The surface this binder covers is a long, mostly helical face of an ESAT-6-like protein from Thermomonosporaceae. Hydrophobic side chains run along it, with a cluster of aromatic rings toward one end and charged and polar groups scattered among them. The design is a helical minibinder of 88 residues.

Target sequence: MANQSSVNRQHMQQAAGKVQDAHGQIGQVKGQLNAHHGELQGAWKGESSAAFGQVYTLFETEFSKVLKDLNLIHEKLVDTKVKYERAEQEKTGRVNGLKGLVNG

Starting binder: DFKEFIKKIIRIVRESRRAYRKLLKRAAKLDDDDDDDDDEEEEEEEEEDEEVEYAKEISEAAEILKEKAEEAREKFLKLIKKIKKKAQ

All structures here are computed, so every effect on binding is a prediction rather than a measurement.

At the start, the binder's second helix lies along this face. Near its beginning, Glu47 and Glu51 form salt bridges with target Lys83. Through the middle, small residues (Ala55, Ser59, Ala62 and Ala69) sit against the target, and near the end Phe76, Ile80 and Ile83 meet the aromatic cluster. Each variant is made from the running best, initially this design, and compared with it.

Do the binder substitutions Ile58 to Val and Leu65 to Ala improve, impair or maintain binding?

Result: They are predicted to maintain it. In the second helix, Val58 keeps target Ile73 but no longer reaches target Leu77, which binder Tyr54 now touches. Binder Leu65 only grazed the target, which may explain why shortening it costs little. The starting design remains the running best.

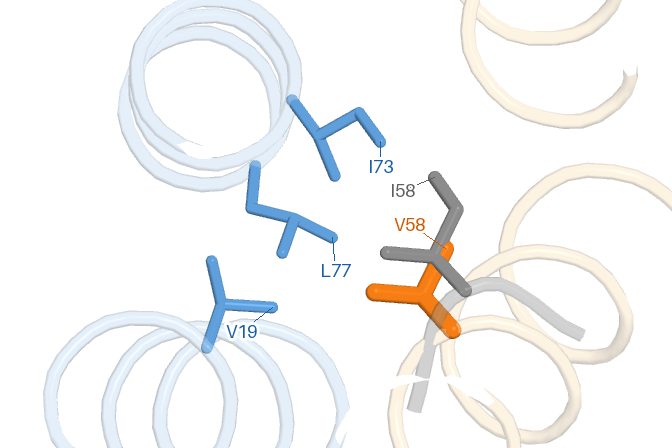
Binder Ile58 to Val beside target Val19, Ile73 and Leu77, with the old side chain gray, the new one orange and target residues blue. The close-ups each come from a single predicted structure, whose polar contacts are dashed; the text goes by what most predictions agree on, which may be fewer bonds.

How would binding shift if the binder took on Phe2 to Gln and Ile80 to Gln?

Result: It is expected to weaken. Ile80 rested against target His36 and Phe52, whereas Gln80 hydrogen bonds to that histidine's backbone and touches target Leu40. Binder Lys84 also loses its salt bridge to target Glu39. Gln2, in the first helix, gains a contact with target Lys83, but that may not repay putting an amide in a hydrophobic site.

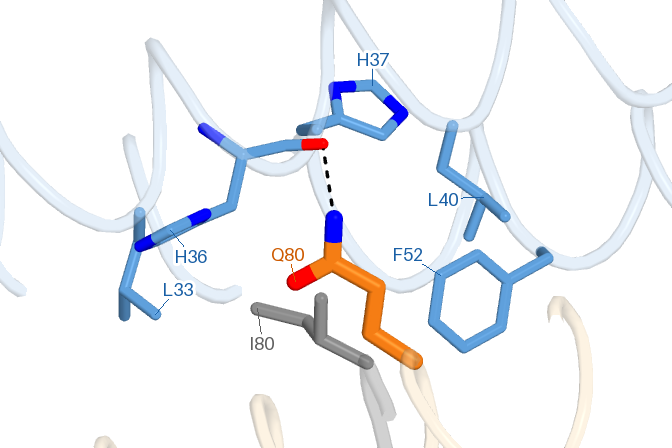
Binder Ile80 to Gln among target His36, Leu40 and Phe52.

Up, down or flat: where does binding go with binder Glu63 to Asp, Arg73 to Ile and Phe76 to Leu?

Result: Down, in the prediction. The variant has no reliable placement, so only the old contacts offer clues. Glu63 paired with target Lys18, Arg73 lay against target Val29, and Phe76 met target Leu33 and Phe59. Shorter side chains may fall short of these partners.

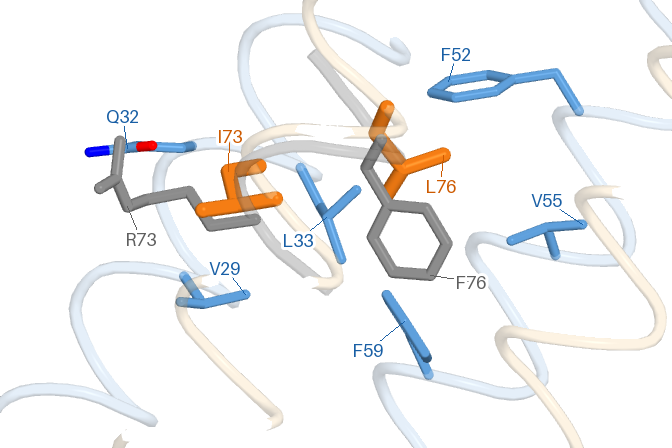
Binder Phe76 to Leu and Arg73 to Ile near target Val29, Leu33 and Phe59.

Does binding go down after binder Ala55 to Ile, Ser59 to Trp and Arg73 to Trp?

Result: Yes, predicted binding falls sharply. The original residues touched target Met12, Ala15 and Val29, respectively, and their replacements cannot be located with confidence. Small side chains let helices approach closely, so the added bulk plausibly holds the two proteins apart.

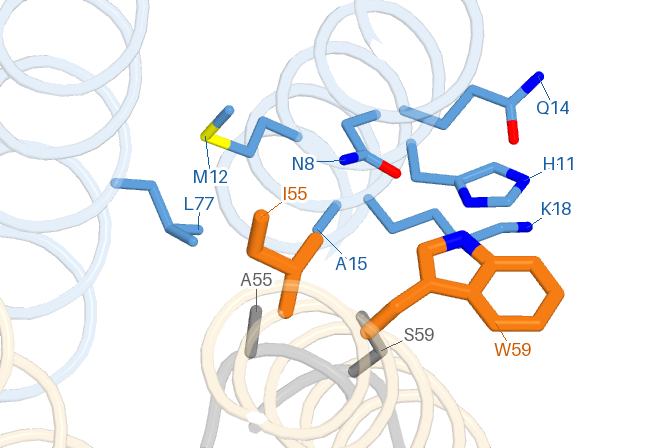
Binder Ala55 to Ile and Ser59 to Trp opposite target His11, Met12, Ala15 and Lys18.

Does the binder gain or lose affinity with Leu23 to Ala, Ala55 to Leu and Arg73 to Lys?

Result: It loses predicted affinity. Leu23, in the first helix, had no lasting contact, while Ala55 sat against target Met12 and Arg73 against target Val29. The new arrangement is uncertain. Crowding at binder position 55 would fit both this variant and the previous one, though neither isolates it.

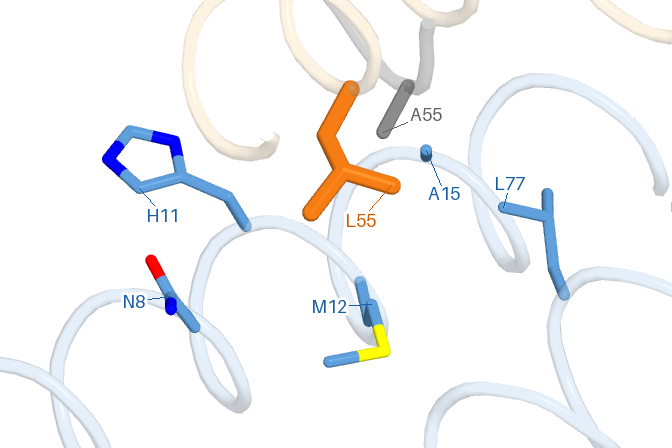
Binder Ala55 to Leu near target His11, Met12 and Ala15.

Is binding improved, impaired or maintained by binder Glu51 to Gln, Ala62 to Trp and Glu63 to Tyr?

Result: It is predicted to be greatly impaired. The substitutions remove the charges that paired with target Lys83 and Lys18, and put a large ring where Ala62 nestled against target Lys18 and Val19. Either could hurt, and no dependable structure emerges to tell them apart.

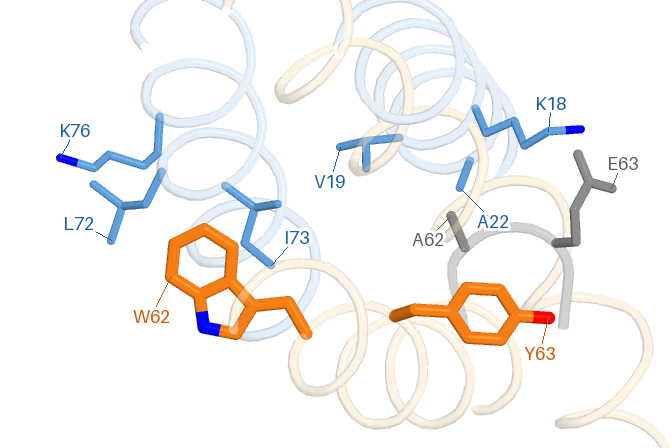
Binder Ala62 to Trp and Glu63 to Tyr, laid onto the earlier design's pose, near target Lys18, Val19 and Ala22.

What happens to binding if the binder takes on Glu48 to Lys, Glu63 to Leu and Lys86 to Asn?

Result: Modelled binding weakens. Glu48 hydrogen bonded to target Asn8 and touched target Tyr84, while Lys48 meets target Gln4 instead. Leu63 gives up target Lys18, and binder Glu51 loses its salt bridge to target Lys83. Binder position 86 stays out of contact, so the lost polar pairings are the likelier cause.

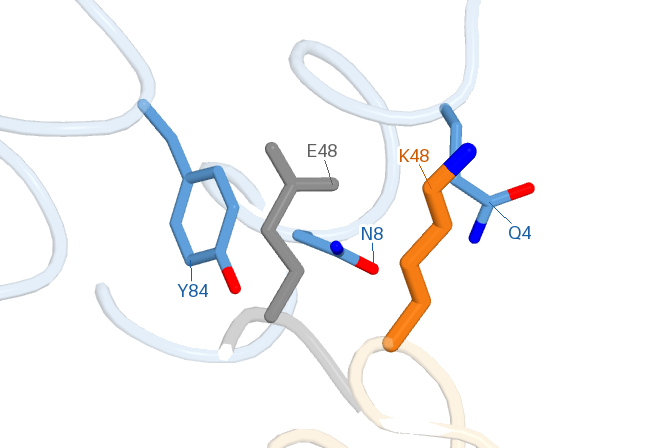
Binder Glu48 to Lys with target Gln4, Asn8 and Tyr84.

Do binder Tyr20 to Phe and Ile58 to Leu send binding up or down, or leave it flat?

Result: Down, as computed. Phe20, in the first helix, picks up target Glu62 and Val66, where the tyrosine had no regular partner. However, Leu58 keeps only target Ile73, and binder Ala62 and Glu63 both let go of target Lys18. Since Val58 lost target Leu77 without an overall penalty, the broken salt bridge to target Lys18 may matter more.

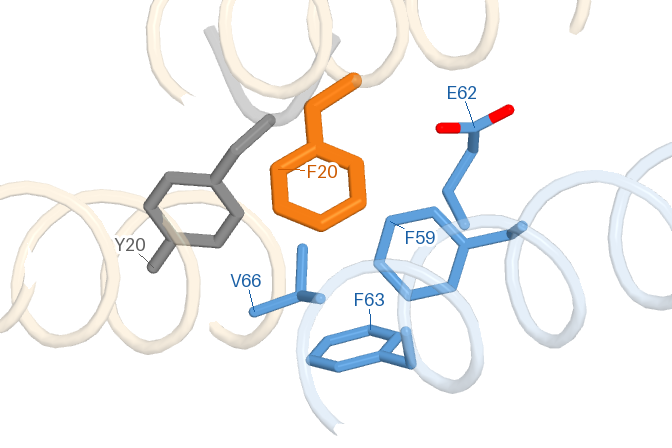
Binder Tyr20 to Phe near target Glu62, Phe63 and Val66.

Does binding drop with binder Glu51 to Leu and Ile83 to Met?

Result: Yes, it is predicted to drop. Leucine cannot reproduce Glu51's salt bridge to target Lys83 or its hydrogen bond to target Tyr84. Flexible methionine may also fit less snugly than Ile83 against target Leu40, Trp44 and Phe52, although the variant's placement is too uncertain to say.

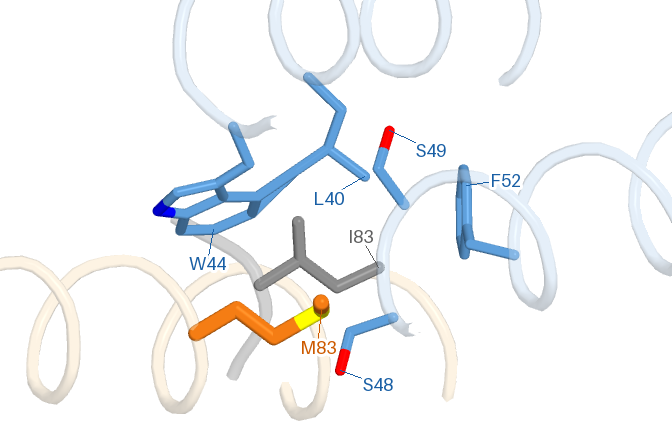
Binder Ile83 to Met among target Leu40, Trp44 and Phe52.

Is affinity gained or lost with binder Arg17 to Lys and Glu70 to Gln?

Result: Predicted affinity is gained. Arg17 had no stable partner, but Lys17 forms a salt bridge from the first helix to target Glu62. In the second helix, Gln70 turns a simple contact with target Gln25 into a hydrogen bond, as suits two amides. Binder Phe2 and Phe5 also reach target Phe52, while some second-helix contacts slip. A better engaged first helix may explain the gain. Both substitutions are carried forward in the new running best.

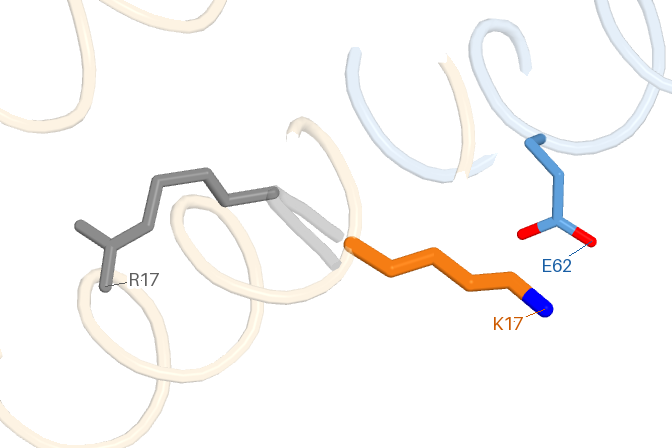
Binder Arg17 to Lys beside target Glu62.

Do binder Leu23 to Ala, Glu47 to Lys and Arg73 to Lys improve, impair or maintain binding?

Result: They are expected to impair it. In the running best, Leu23 now lies against target Leu70 and Ile73, and alanine loses both. Lys73 preserves the arginine's contacts with target Val29 and Gln32, and binder position 47 has no lasting partner either way. A loosened first helix seems responsible, since binder Phe5, Ser16 and Lys17 also lose contacts.

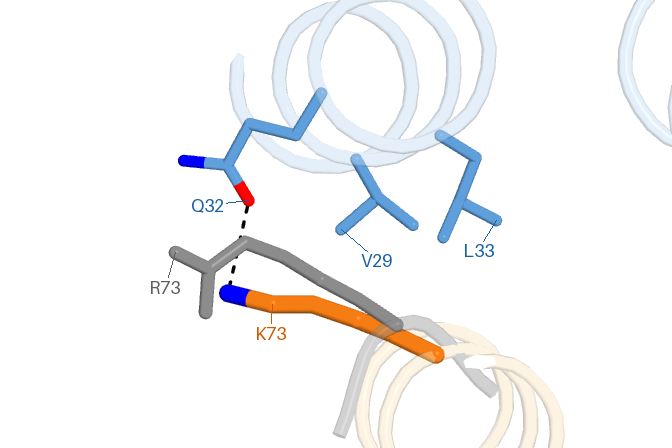
Binder Arg73 to Lys near target Val29, Gln32 and Leu33.

How would binding shift with binder Glu48 to Val, Ala69 to Asp and Ile83 to Phe?

Result: It is predicted to weaken greatly. Ala69 faced target Ile26 and Phe63, a greasy spot where burying a charge should be costly. Glu48 touched target Tyr84 and Ile83 met target Leu40 and Trp44, so both ends of the helix change too. Without a trustworthy structure, the blame stays shared.

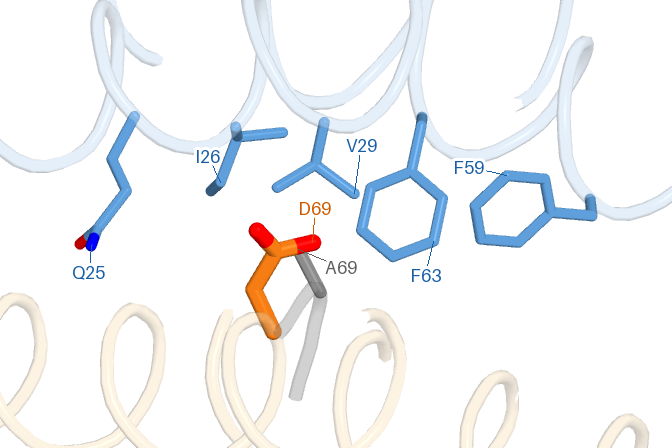
Binder Ala69 to Asp facing target Ile26, Val29 and Phe63.

Up, down or flat: how does binding respond to binder Tyr20 to Asp and Ala27 to Met?

Result: Far down, in the prediction. In the running best, Tyr20 touches target Lys65, Val66 and Asp69, hydrogen bonding to the last, and Ala27 sits against target Ile73. Neither replacement holds a contact. The binder shifts, and its Phe2 and Phe5 leave target Phe52. The lost ring, the new charge or methionine's bulk could each unsettle the first helix.

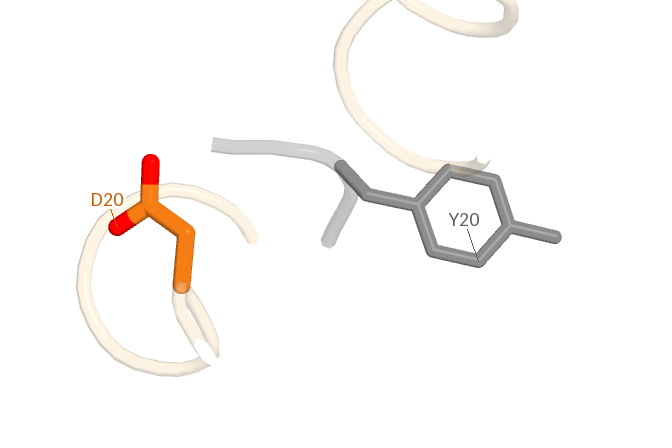
Binder Tyr20 to Asp, with the old binder laid onto the new pose and no target residues drawn.

Does binding go down after binder Arg73 to Tyr and Ile83 to Met?

Result: Yes, computed binding goes down. Tyr73 keeps target Val29 and the hydrogen bond to target Gln32, and adds target Leu33. Met83 retains target Trp44 but loses target Leu40, and binder Phe5, Ser16 and Lys17 shed contacts. Those losses appear to outweigh the ring's extra packing.

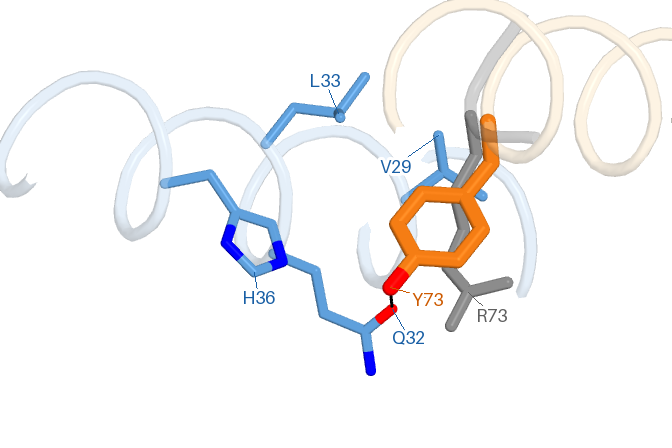
Binder Arg73 to Tyr beside target Val29, Gln32, Leu33 and His36.

Does the binder gain or lose affinity with Ile58 to Ala, Leu65 to Ala and Leu77 to Pro?

Result: It loses a great deal of predicted affinity. Ile58 met target Leu77 and Leu65 met target Val66, but the alanines only brush the surface. Pro77 abandons target His36, and the binder moves. Proline lacks the backbone hydrogen that a helix relies on, so distortion probably compounds the thinner packing.

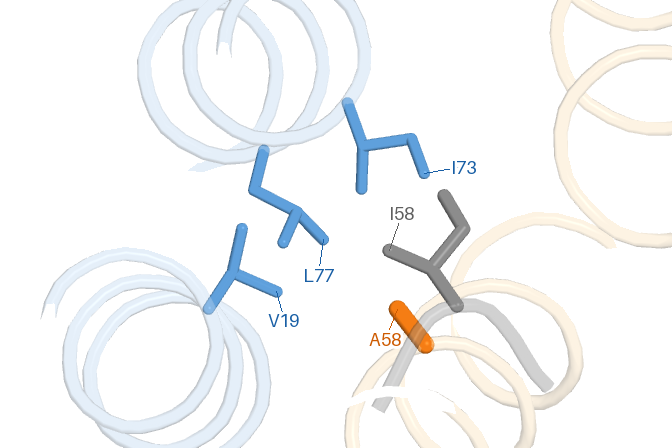
Binder Ile58 to Ala near target Val19, Ile73 and Leu77.

Is binding improved, impaired or maintained by binder Phe2 to Ser, Leu24 to Ala and Ala62 to Leu?

Result: It is predicted to be severely impaired. Phe2 covered target Ser48, Ala51 and Phe52, Leu24 touched target Asp69, and Ala62 faced target Val19. No convincing complex forms in the model. Trimming the first helix may remove support while leucine crowds the second, as tryptophan may have done at the same position.

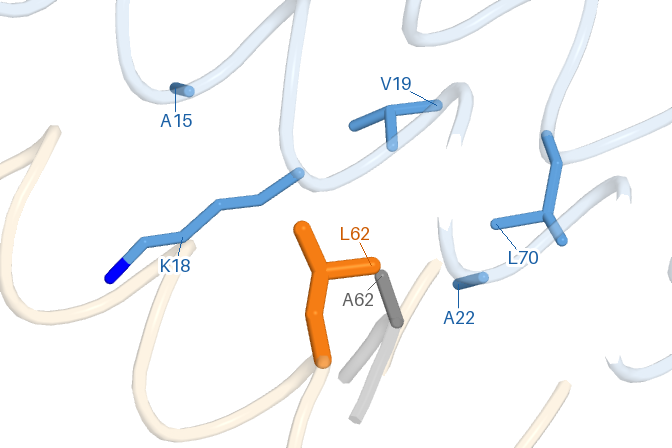
Binder Ala62 to Leu among target Lys18, Val19 and Ala22.

How would binding shift if the binder took on Tyr20 to Asp, Asp32 to Lys and Asp35 to Glu?

Result: It is predicted to strengthen greatly, and all three substitutions enter the running best. Asp20 trades the tyrosine's hydrogen bond for a salt bridge with target Lys65 and still touches target Val66 and Asp69, despite the like charges of target Glu62 and Asp69. Binder Ser16 and Lys17 add contacts with target Glu62.

Further along the first helix, positions 32 and 35 have no persistent target contact before or after, so contacts do not explain their part. Asp20 fared very badly alongside Met27, which suggests that the methionine was the problem there, or that aspartate needs its present companions.

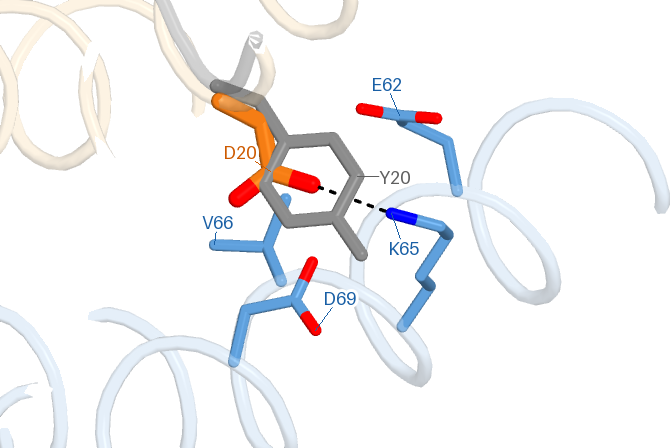
Binder Tyr20 to Asp with target Glu62, Lys65, Val66 and Asp69.

This variant is the best design overall, with predicted binding far better than at the start. It carries Arg17 to Lys, Tyr20 to Asp, Asp32 to Lys, Asp35 to Glu and Glu70 to Gln.

Final binder: DFKEFIKKIIRIVRESKRADRKLLKRAAKLDKDDEDDDDEEEEEEEEEDEEVEYAKEISEAAEILKEKAQEAREKFLKLIKKIKKKAQ

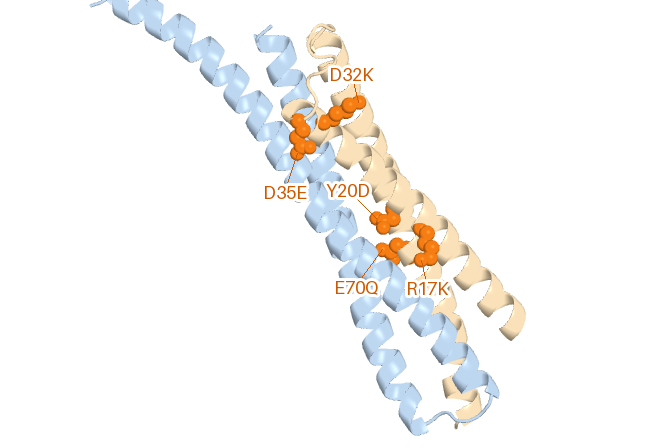
The whole final complex, with the target pale blue, the binder pale orange and side chains that differ from the start as orange spheres.

Against this target, the predictions favor a binder that engages with both helices. Its second helix should keep small side chains at positions 55, 59, 62 and 69, where the proteins come close. Hydrophobic Phe76, Ile80 and Ile83, joined by Phe2 and Phe5 from the first helix, cover the patch around target Trp44, Phe52 and Phe59. Binder Leu23, Leu24, Ala27 and Ile58 gather around target Ile73.

Around that core, the predictions favor matched charges: binder Lys17 with target Glu62, Asp20 with target Lys65, Glu51 with target Lys83, Glu63 with target Lys18, and Lys84 with target Glu39. Binder Gln70 and Arg73 supply hydrogen bonds to target Gln25 and Gln32.

They disfavor bulk at the binder's small positions, probably including 27, as well as polar groups at 69 or 80, removal of the paired glutamates, and proline within the second helix. Because every variant combines substitutions, each of these preferences is an inference from changes made together.